The target is an EF-hand domain-containing protein from Peronosporaceae, possibly a single domain of it.

Target sequence: MAPKKSTKAQEDGISENEVRALLIGKDGNLTRDFEAVLTRLFISFLEQPTDKSLTLEKLKDFSKICNDGKPFSDEEIKEIQTYFQCDENKGLTLKGFKDMYHTQSSAEPMETWRDMKKLGCVSLSE

Starting binder sequence: MEEELFERAERLIEEDPEGFEEKLERLARRAVEAERRGDEERSRRWVRRILRRIAAQSPEALDAYVRVMKRVEEEAEE

Structure prediction before any mutation:
Amino acid sequence: MAPKKSTKAQEDGISENEVRALLIGKDGNLTRDFEAVLTRLFISFLEQPTDKSLTLEKLKDFSKICNDGKPFSDEEIKEIQTYFQCDENKGLTLKGFKDMYHTQSSAEPMETWRDMKKLGCVSLSE
Amino acid sequence: MEEELFERAERLIEEDPEGFEEKLERLARRAVEAERRGDEERSRRWVRRILRRIAAQSPEALDAYVRVMKRVEEEAEE
């Protein structure tokens, strides 16, 4: 008989522990592959190629993809700006973006897995 | 930058420790209720909000999140 709670953790034939290992290394840091994916995503959402942070509008565009068409609310944006590194223009930096996903992936790796699939970042699973 | 993030976590926990846990539990209950009604989108949004607001602050906040979610989920199964 299958364990009661682990059934929800085996989305798409991969377990939560397997997903966690793809995202977070043994040292507690992002894996090299996941960090590279996050860097590519960050760059793809920059408004200008020379920008060092995501504008509010681009962060909302990102969130629409992850949240089935619903962008971050103003309150959610304020929370991100409060807890993760932003620059003087209140744009989310690459470090802030990575820290946001480090936190989510440590606690809820299946949520990050779902995000990556919605963003088309399936190379982690190959 | 790590010192600044750590100080923010300490200030939140220090400023209102009873309110901190109360807010965690309230949001967790909303997430579980939404999931039980089949509203997975709302449930996921509240989980992410909890993680951004509280769990990002420190290992202790992450541990509290895991503890609270486990308790709320178990109570909902009654």
């Amino acid at each position: 008989m299958a364990p009661k709670k682990s059934t929800k953790a085996q989305e798409d034939g991969i377990s939560e522990n397997e997903v966690r290992a793809l995202l977070i290394g043994k040292d507690g840091n992002l894996t090299r592959d996941f960090e590279a994916v996050l860097t590519r995503l960050f760059i793809s959402f920059l408004e200008q190629p020379t920008d060092k942070s995501l504008t509010l509008e681009k962060l909302k565009d990102f969130s629409k993809i992850c949240n089935d068409g619903k962008p971050f609310s103003d309150e959610e944006i304020k929370e991100i700006q409060t807890y993760f590194q932003c620059d003087e223009n209140k744009g989310l930096t690459l470090k802030g973006f990575k820290d946001m996903y480090h936190t989510q992936s440590s606690a809820e790796p299946m949520e990050t897995w779902r995000d990556m699939k919605k963003l088309g970042c399936v190379s982690l699973s190959e | 930058m790590e010192e600044e993030l750590f100080e923010r976590a300490e200030r939140l926990i220090e400023e209102d420790p009873e309110g901190f846990e109360e807010k965690l539990e309230r949001l967790a209950r909303r997430a579980v209720e939404a999931e039980r009604r089949g509203d997975e989108e709302r449930s996921r949004r509240w989980v992410r909000r909890i993680l951004r607001r509280i769990a990002a602050q420190s290992p202790e906040a992450l541990d509290a999140y895991v503890r609270v979610m486990k308790r709320v989920e178990e109570e909902a199964e009654e």

All structures here are computed, and so is every verdict on whether a change strengthens, weakens or maintains binding.

## Design 1

Problem: The binder takes tyrosine in place of Arg44, methionine in place of Arg53, glycine in place of Gln57 and tyrosine in place of Glu77. Arg44 and Arg53 form salt bridges with the target's Asp68 and Glu79, Gln57 lies against its Tyr83, and Glu77 grazes its Lys5. How does this compare with the starting binder, our baseline?

Solution: It ranks worse, so the baseline stays. No reliable binding pose emerges. Lost charge pairing is a plausible cause, though glycine may also loosen helix 3.

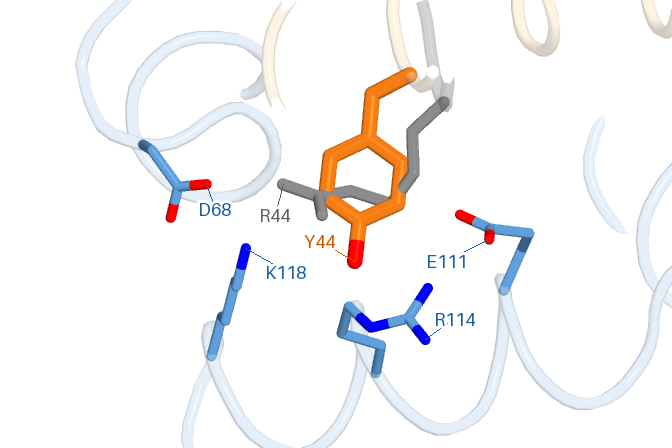
Tyrosine in place of Arg44, overlaid on the earlier pose near target Asp68, Glu111 and Arg114, with the old side chain gray, the new orange and target residues blue. In every panel, a dashed line is a polar contact in that particular model; the text goes by what most predictions agree on, which may be fewer bonds.

## Design 2

Problem: Helix 3 receives arginine in place of Val47, valine in place of Leu51 and tryptophan in place of Arg52. On the target, Val47 touches Glu108, Leu51 touches Gln104 and Glu108, and Arg52 pairs with Glu76 while lying against Ile80 and Phe84. What follows?

Solution: The design ranks better and becomes the baseline. Trp52 keeps those neighbors and reaches the target's Phe72 and Met100. Val51 meets its Thr103 and Ala107, and Arg47 bridges to its Glu108 and Glu111, despite nearby Lys8. A broad ring probably suits this hydrophobic patch, and arginine the acidic edge, but the swaps share the credit.

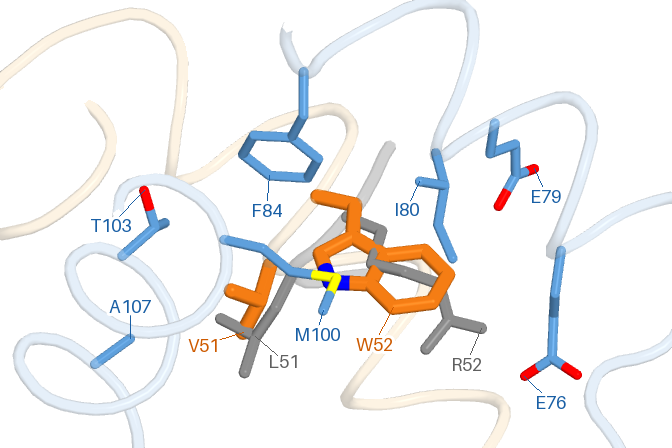
Tryptophan in place of Arg52 and valine in place of Leu51, with target Ile80, Phe84, Met100, Thr103 and Ala107.

## Design 3

Problem: Glu10 hydrogen-bonds to the target's Tyr83, while Tyr65 rests on its Ala107 and hydrogen-bonds to its Glu108. What happens with arginine in place of Glu10 and methionine in place of Tyr65?

Solution: The pair is predicted to destabilize the complex greatly and is dropped. No dependable pose remains. Methionine lacks tyrosine's ring and hydroxyl, and arginine cannot accept a hydrogen bond as glutamate does, so either could be responsible.

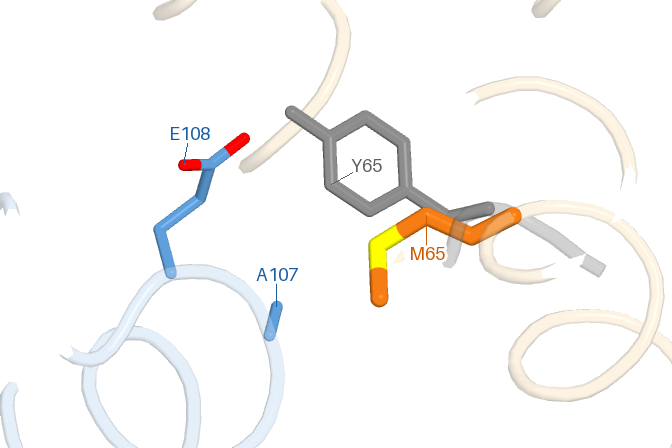
Methionine in place of Tyr65, overlaid on the earlier pose beside target Ala107 and Glu108.

## Design 4

Problem: Now take phenylalanine in place of Trp52, glycine in place of Ala55, and alanine in place of both Leu62 and Met69. Trp52 covers the target's hydrophobic patch and Leu62 touches its Ser106 and Ala107; Ala55 and Met69 only brush the target. What do smaller side chains do?

Solution: They rank far worse, with no trustworthy pose, and are discarded. Every swap removes nonpolar surface, which may weaken both the interface and the binder's fold.

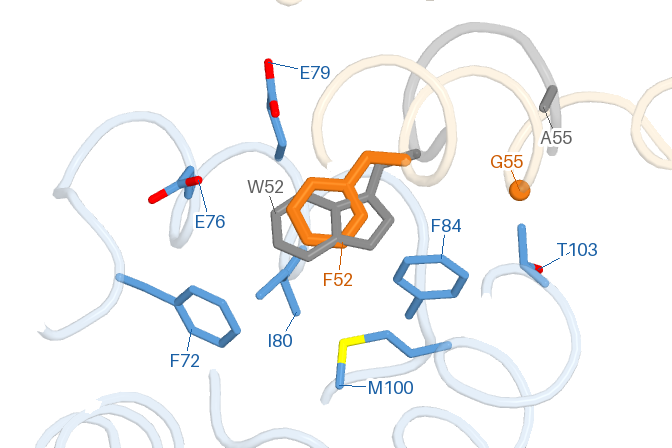
Phenylalanine in place of Trp52 and glycine in place of Ala55, with target Phe72, Ile80, Phe84, Met100 and Thr103.

## Design 5

Problem: Consider methionine in place of Arg44, alanine in place of Val51 and phenylalanine in place of Leu62. Arg44 now hydrogen-bonds to the target's Asn67 and pairs with its Glu111 and Asp115. Val51 and Leu62 both touch its Ala107. Where does this rank?

Solution: Far worse than the baseline, which stands. The binder cannot be placed reliably. Methionine offers length without charge, so it probably cannot sustain the polar network, and the other swaps may upset the fit.

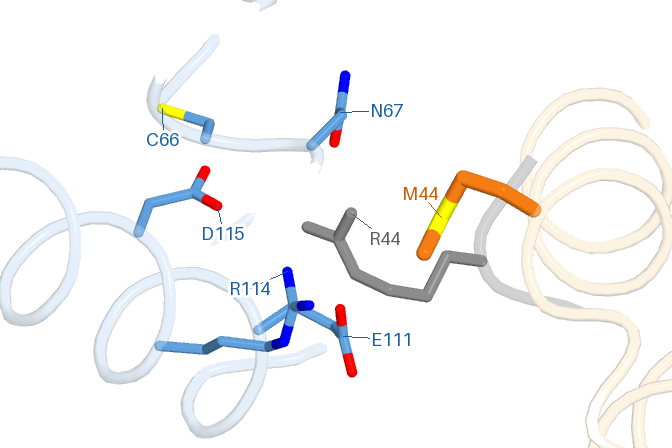
Methionine in place of Arg44, overlaid on the earlier pose near target Asn67, Glu111 and Asp115.

## Design 6

Problem: Arg44 sits by the target's acidic Glu111 and Asp115 but also its basic Arg114, and Glu77 skims its Lys4. What comes of glutamate in place of Arg44 and tyrosine in place of Glu77?

Solution: Strong destabilization of the complex is predicted, with no credible pose, and neither swap is kept. Repulsion from the acids probably outweighs any attraction to the target's Arg114, though Tyr77 could contribute.

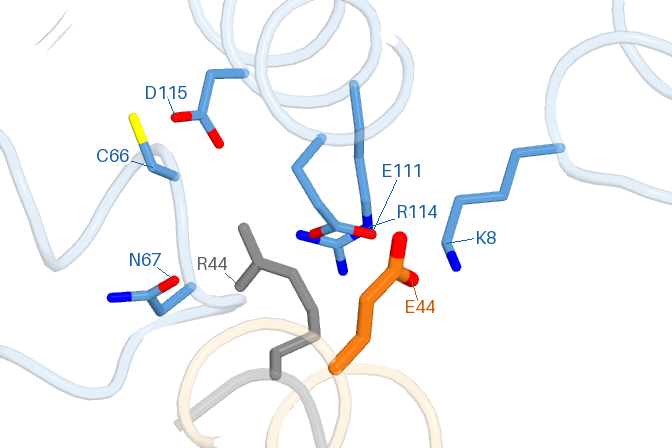
Glutamate in place of Arg44, overlaid on the earlier pose near target Glu111, Arg114 and Asp115.

## Design 7

Problem: This design has tyrosine in place of Glu10, leucine in place of Glu40, and glutamine in place of both Leu62 and Glu77. Glu10 bonds to the target's Tyr83, Leu62 lies on its Ser106 and Ala107, and Glu40 and Glu77 graze its lysines. What is the effect?

Solution: It ranks worse and is set aside. Tyr10 only brushes the target's Tyr83, and Gln62 keeps its Ser106 but loses Ala107. The missing hydrogen bond and nonpolar contact could each matter.

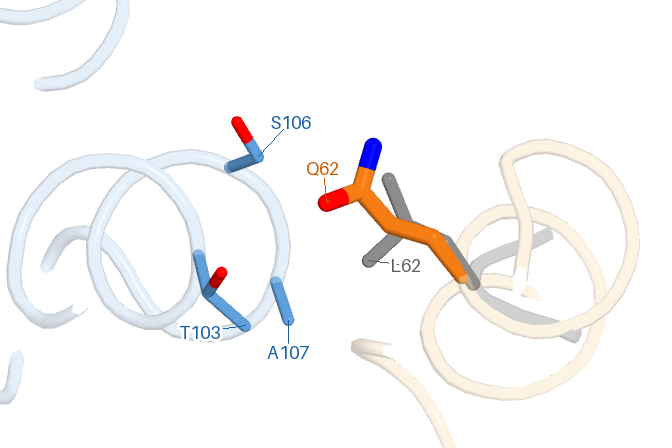
Glutamine in place of Leu62, with target Thr103, Ser106 and Ala107.

## Design 8

Problem: Try tryptophan in place of Arg36, phenylalanine in place of Arg53, glutamate in place of Ala56 and leucine in place of Val66. Arg53 pairs with the target's Glu79 and lies on its Tyr83, and Ala56 touches its Thr103. Arg36 and Val66 make little or no contact. How does the complex respond?

Solution: It is predicted to be greatly destabilized, so the baseline holds. The pose is uncertain. Phenylalanine cannot form a salt bridge, and glutamate may be too large and charged for alanine's spot.

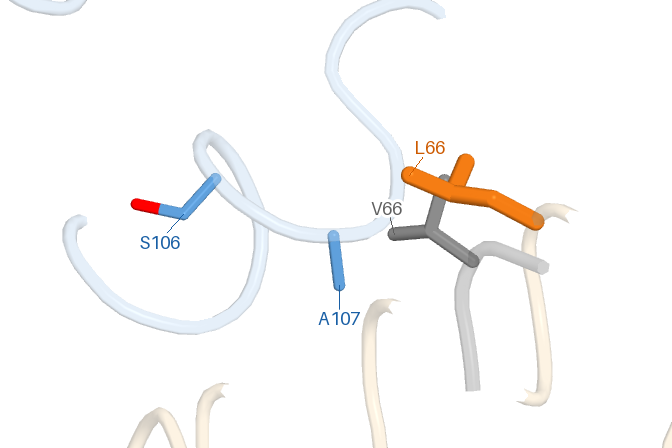
Leucine in place of Val66, overlaid on the earlier pose beside target Ser106 and Ala107.

## Design 9

Problem: Glu41 forms a salt bridge with the target's Lys70, Arg53 does so with its Glu79, and Glu35 has no lasting contact. What about aspartate in place of Glu35, alanine in place of Glu41 and glutamine in place of Arg53?

Solution: This ranks worse and is not adopted. Ala41 loses contact, while Gln53 still lies on the target's Tyr83 and hydrogen-bonds to its Glu79. The lost charge pairs probably cost more than that bond returns.

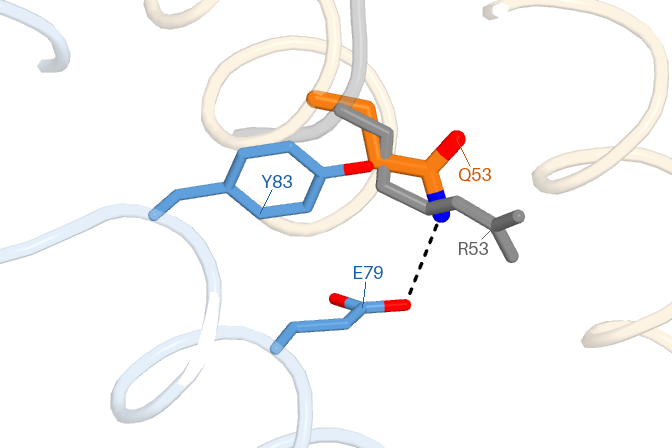
Glutamine in place of Arg53, with target Glu79 and Tyr83.

## Design 10

Problem: Neither Glu2 in helix 1 nor Trp46 in helix 3 steadily touches the target. What do you expect from aspartate in place of Glu2 and leucine in place of Trp46?

Solution: The swaps are predicted to stabilize the complex, and this becomes the baseline. Neither new residue makes steady contact. Arg47 is no longer close to the target's like-charged Lys8, but Arg44 loses its bridge to Asp115 there. Contacts offer no clear explanation; packing within the binder may be involved.

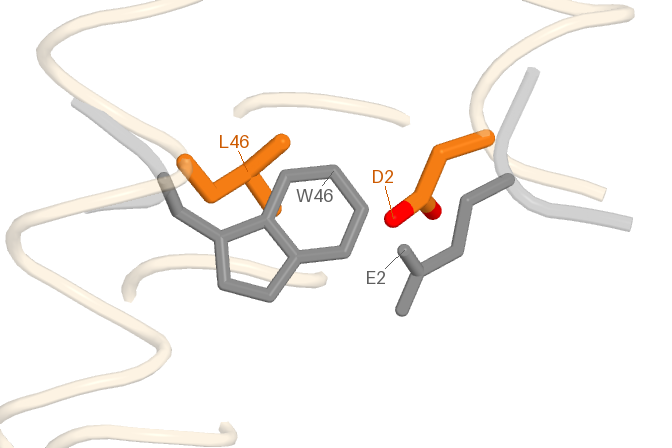
Aspartate in place of Glu2 and leucine in place of Trp46, with no target residue close enough to draw.

## Design 11

Problem: Next come methionine in place of Arg49, arginine in place of Ala55 and valine in place of Tyr65. Arg49 bridges to the target's Glu75 and Glu79, Ala55 skims its Thr103, and Tyr65 bonds to its Glu108. How do they fare?

Solution: They rank far worse and are rejected, with no reliable pose. Methionine and valine cannot make those polar interactions, and arginine may crowd position 55.

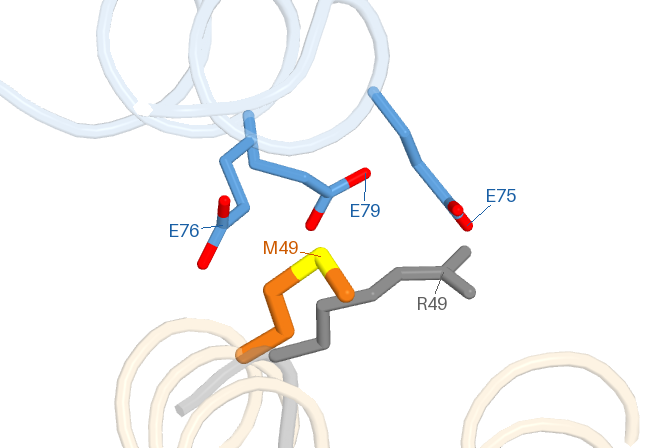
Methionine in place of Arg49, with target Glu75, Glu76 and Glu79.

## Design 12

Problem: Suppose we put lysine in place of Arg48, glutamine in place of Arg53 and phenylalanine in place of Ala56. On the target, Arg48 touches Phe72 and pairs with Glu76, Arg53 engages Glu79 and Tyr83, and Ala56 rests against Phe84 and Thr103. What results?

Solution: A large destabilization is predicted, and the baseline remains. The pose is unresolved. Gln53 retained a pose in design 9, so suspicion falls on lysine's lack of a flat guanidinium group or on phenylalanine's bulk.

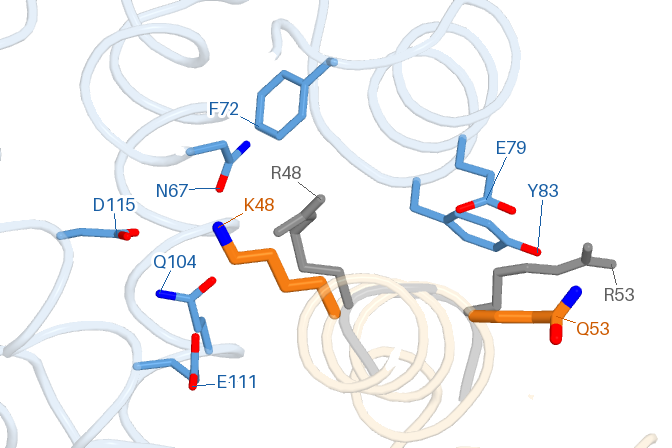
Lysine in place of Arg48 and glutamine in place of Arg53, with target Asn67, Phe72, Glu79 and Tyr83.

## Design 13

Problem: Here we have tyrosine in place of Arg44, Arg49 and Glu74, and histidine in place of Trp52. The arginines pair with target acids, Trp52 covers the hydrophobic patch, and Glu74 has no steady partner. How do these rings compare?

Solution: The design ranks far worse, lacks a dependable pose and goes no further. Tyrosine cannot supply the positive charges, and the smaller, more polar histidine probably covers the patch poorly.

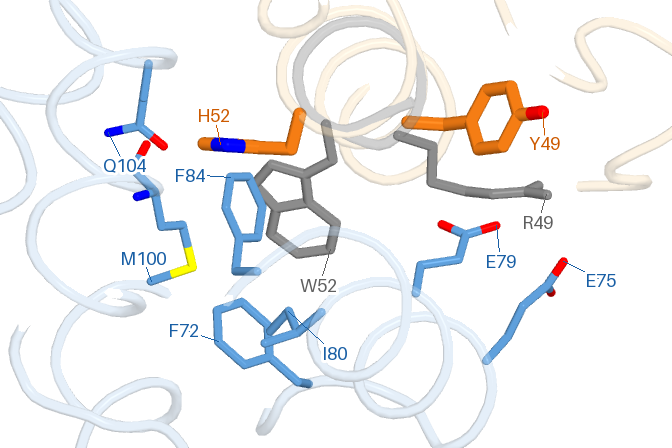
Histidine in place of Trp52 and tyrosine in place of Arg49, overlaid on the earlier pose near target Phe72, Glu79, Ile80 and Phe84.

## Design 14

Problem: Take aspartate in place of Arg36, Glu41 and Arg49, plus asparagine in place of Leu62. On the target, Arg36 grazes Met1, Glu41 pairs with Lys70, Arg49 pairs with Glu75 and Glu79, and Leu62 touches Ser106. What changes?

Solution: The complex is predicted to be severely destabilized, and the swaps are dropped. No convincing pose appears. Asp49 would face like charges, and aspartate and asparagine generally support helices poorly.

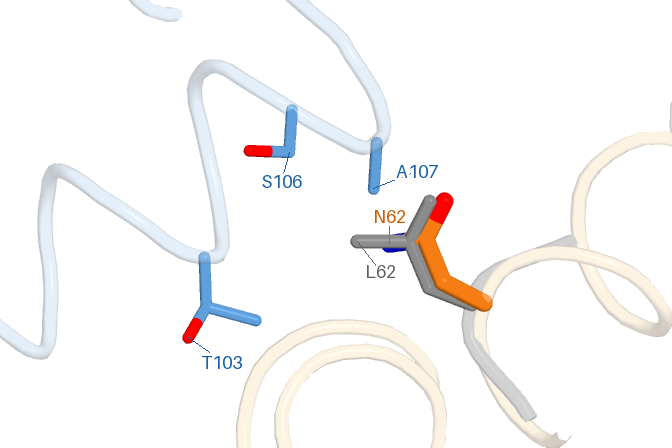
Asparagine in place of Leu62, overlaid on the earlier pose near target Thr103, Ser106 and Ala107.

## Design 15

Problem: Ser43 has no steady target contact, while Leu62 in helix 4 lies against the target's Ser106. What happens with alanine in place of Ser43 and glutamine in place of Leu62?

Solution: The pair ranks worse, leaving the baseline unchanged. The binder shifts, neither new residue holds a contact, and Glu10 loses its bond to the target's Tyr83. Together with design 7, this suggests that leucine helps seat helix 4, although glutamine is never tested alone.

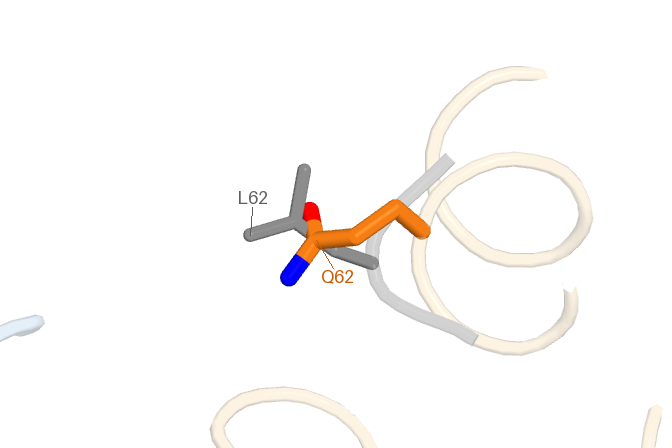
Glutamine in place of Leu62, with the old binder overlaid on the new pose and no target residue close enough to draw.

## Design 16

Problem: Now use tyrosine in place of Arg53, methionine in place of Leu62 and isoleucine in place of Glu74. Arg53 engages the target's Glu79 and Tyr83, Leu62 touches its Ser106, and Glu74 has no regular contact. What is your prediction?

Solution: It ranks far worse, with no credible pose, and is abandoned. Like the other replacements for Arg53, tyrosine gives up the salt bridge, a likely contributor.

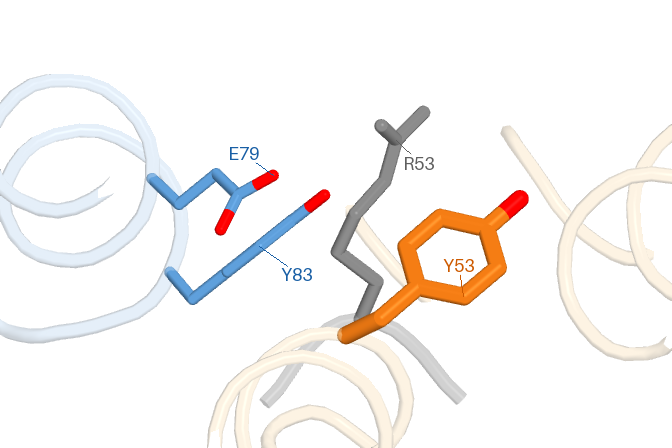
Tyrosine in place of Arg53, with target Glu79 and Tyr83.

## Design 17

Problem: Consider aspartate in place of Met1, glutamate in place of Arg8, lysine in place of Arg29 and methionine in place of Ile50. None of the old residues steadily touches the target. Where does this land?

Solution: It ranks better and becomes the baseline. The new residues also make no steady contact, but Arg44 regains the target's Asp115 and Leu62 its Ala107, while Arg47 again nears its Lys8. The effect seems indirect, perhaps through the binder's own packing or charge balance.

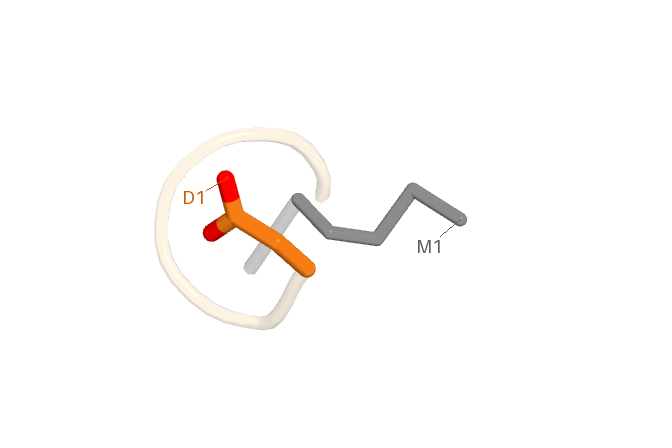
Aspartate in place of Met1, with no target residue close enough to draw.

## Design 18

Problem: The swaps are methionine in place of Arg44, lysine in place of Arg49, histidine in place of Val51 and aspartate in place of Glu77. On the target, Arg44 binds Asn67, Glu111 and Asp115, Arg49 pairs with Glu79, and Val51 touches Thr103 and Gln104. Glu77 has no lasting partner. What follows?

Solution: The set is predicted to destabilize the complex sharply and is not kept. The pose is unreliable, as with every replacement of Arg44. Losing that charge probably matters, and histidine may fit poorly in valine's space.

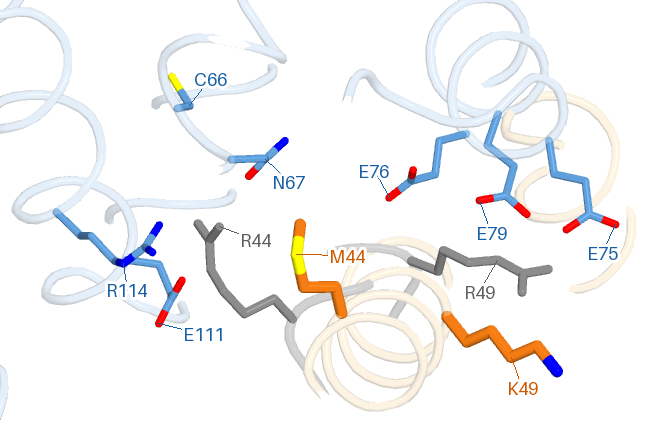
Methionine in place of Arg44 and lysine in place of Arg49, overlaid on the earlier pose near target Asn67, Glu79 and Glu111.

## Design 19

Problem: Try glutamine in place of Glu10, leucine in place of Glu41, aspartate in place of Arg49 and isoleucine in place of Val66. On the target, Glu10 bonds to Tyr83, Glu41 touches Lys70, Arg49 pairs with Glu79, and Val66 skims Ser106 and Ala107. How does this rank?

Solution: Far worse, so the baseline stays. Gln10 keeps the hydrogen bond and Ile66 the light contact, but Leu41 only grazes the target's Lys70, and Arg44 loses its bridge to the target's Asp115. Asp49 now sits near the target's Glu79, and that repulsion is the likeliest cause.

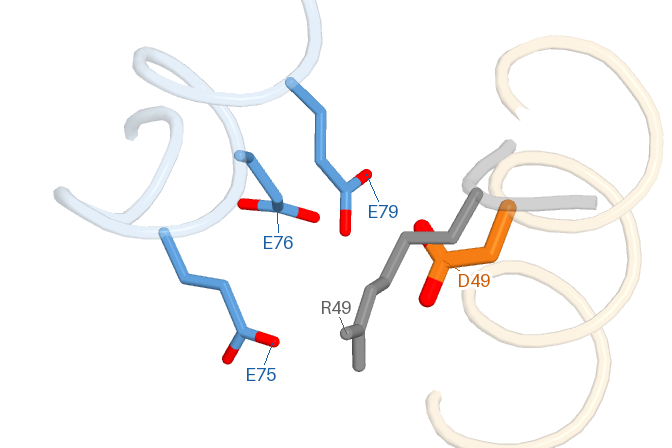
Aspartate in place of Arg49, with target Glu75, Glu76 and Glu79.

## What the target wants

The best binder is design 17, which also carries the swaps of designs 2 and 10. It ranks far better than the start and has a confidently predicted interface.

Final sequence: DDEELFEEAERLIEEDPEGFEEKLERLAKRAVEAERRGDEERSRRLRRRMVWRIAAQSPEALDAYVRVMKRVEEEAEE

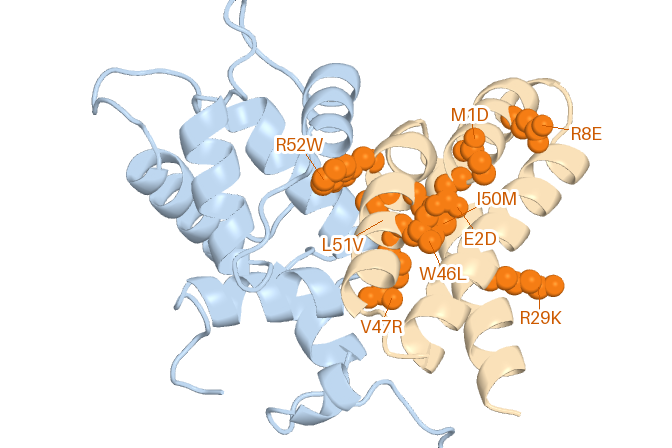
The final complex, with the target pale blue, the binder pale orange and side chains that differ from the start as orange spheres.

The predictions favor a hydrophobic center surrounded by positive charge, mostly on binder helix 3. Position 52 suits a large aromatic, tryptophan, against the target's Phe72, Ile80, Phe84 and Met100, with compact Val51 and Ala56 alongside. Arginines at binder positions 44 and 47 meet the target's Glu111, with Arg44 also reaching its Asp115 and Asn67. The binder's Arg48 pairs with the target's Glu76, and Arg49 and Arg53 with its Glu79.

At the edges, the predictions favor nonpolar Leu62 against the target's Ser106 and Ala107, Tyr65 with its hydrogen bond to the target's Glu108, and a hydrogen-bond partner for the target's Tyr83 at binder position 10.

They disfavor neutral or acidic residues at binder positions 44, 49 and 53, smaller rings at 52, bulk at 56 and polar residues at 62. Positions away from the interface can also improve the ranking. Because the swaps always come in groups, each single-position preference remains an inference.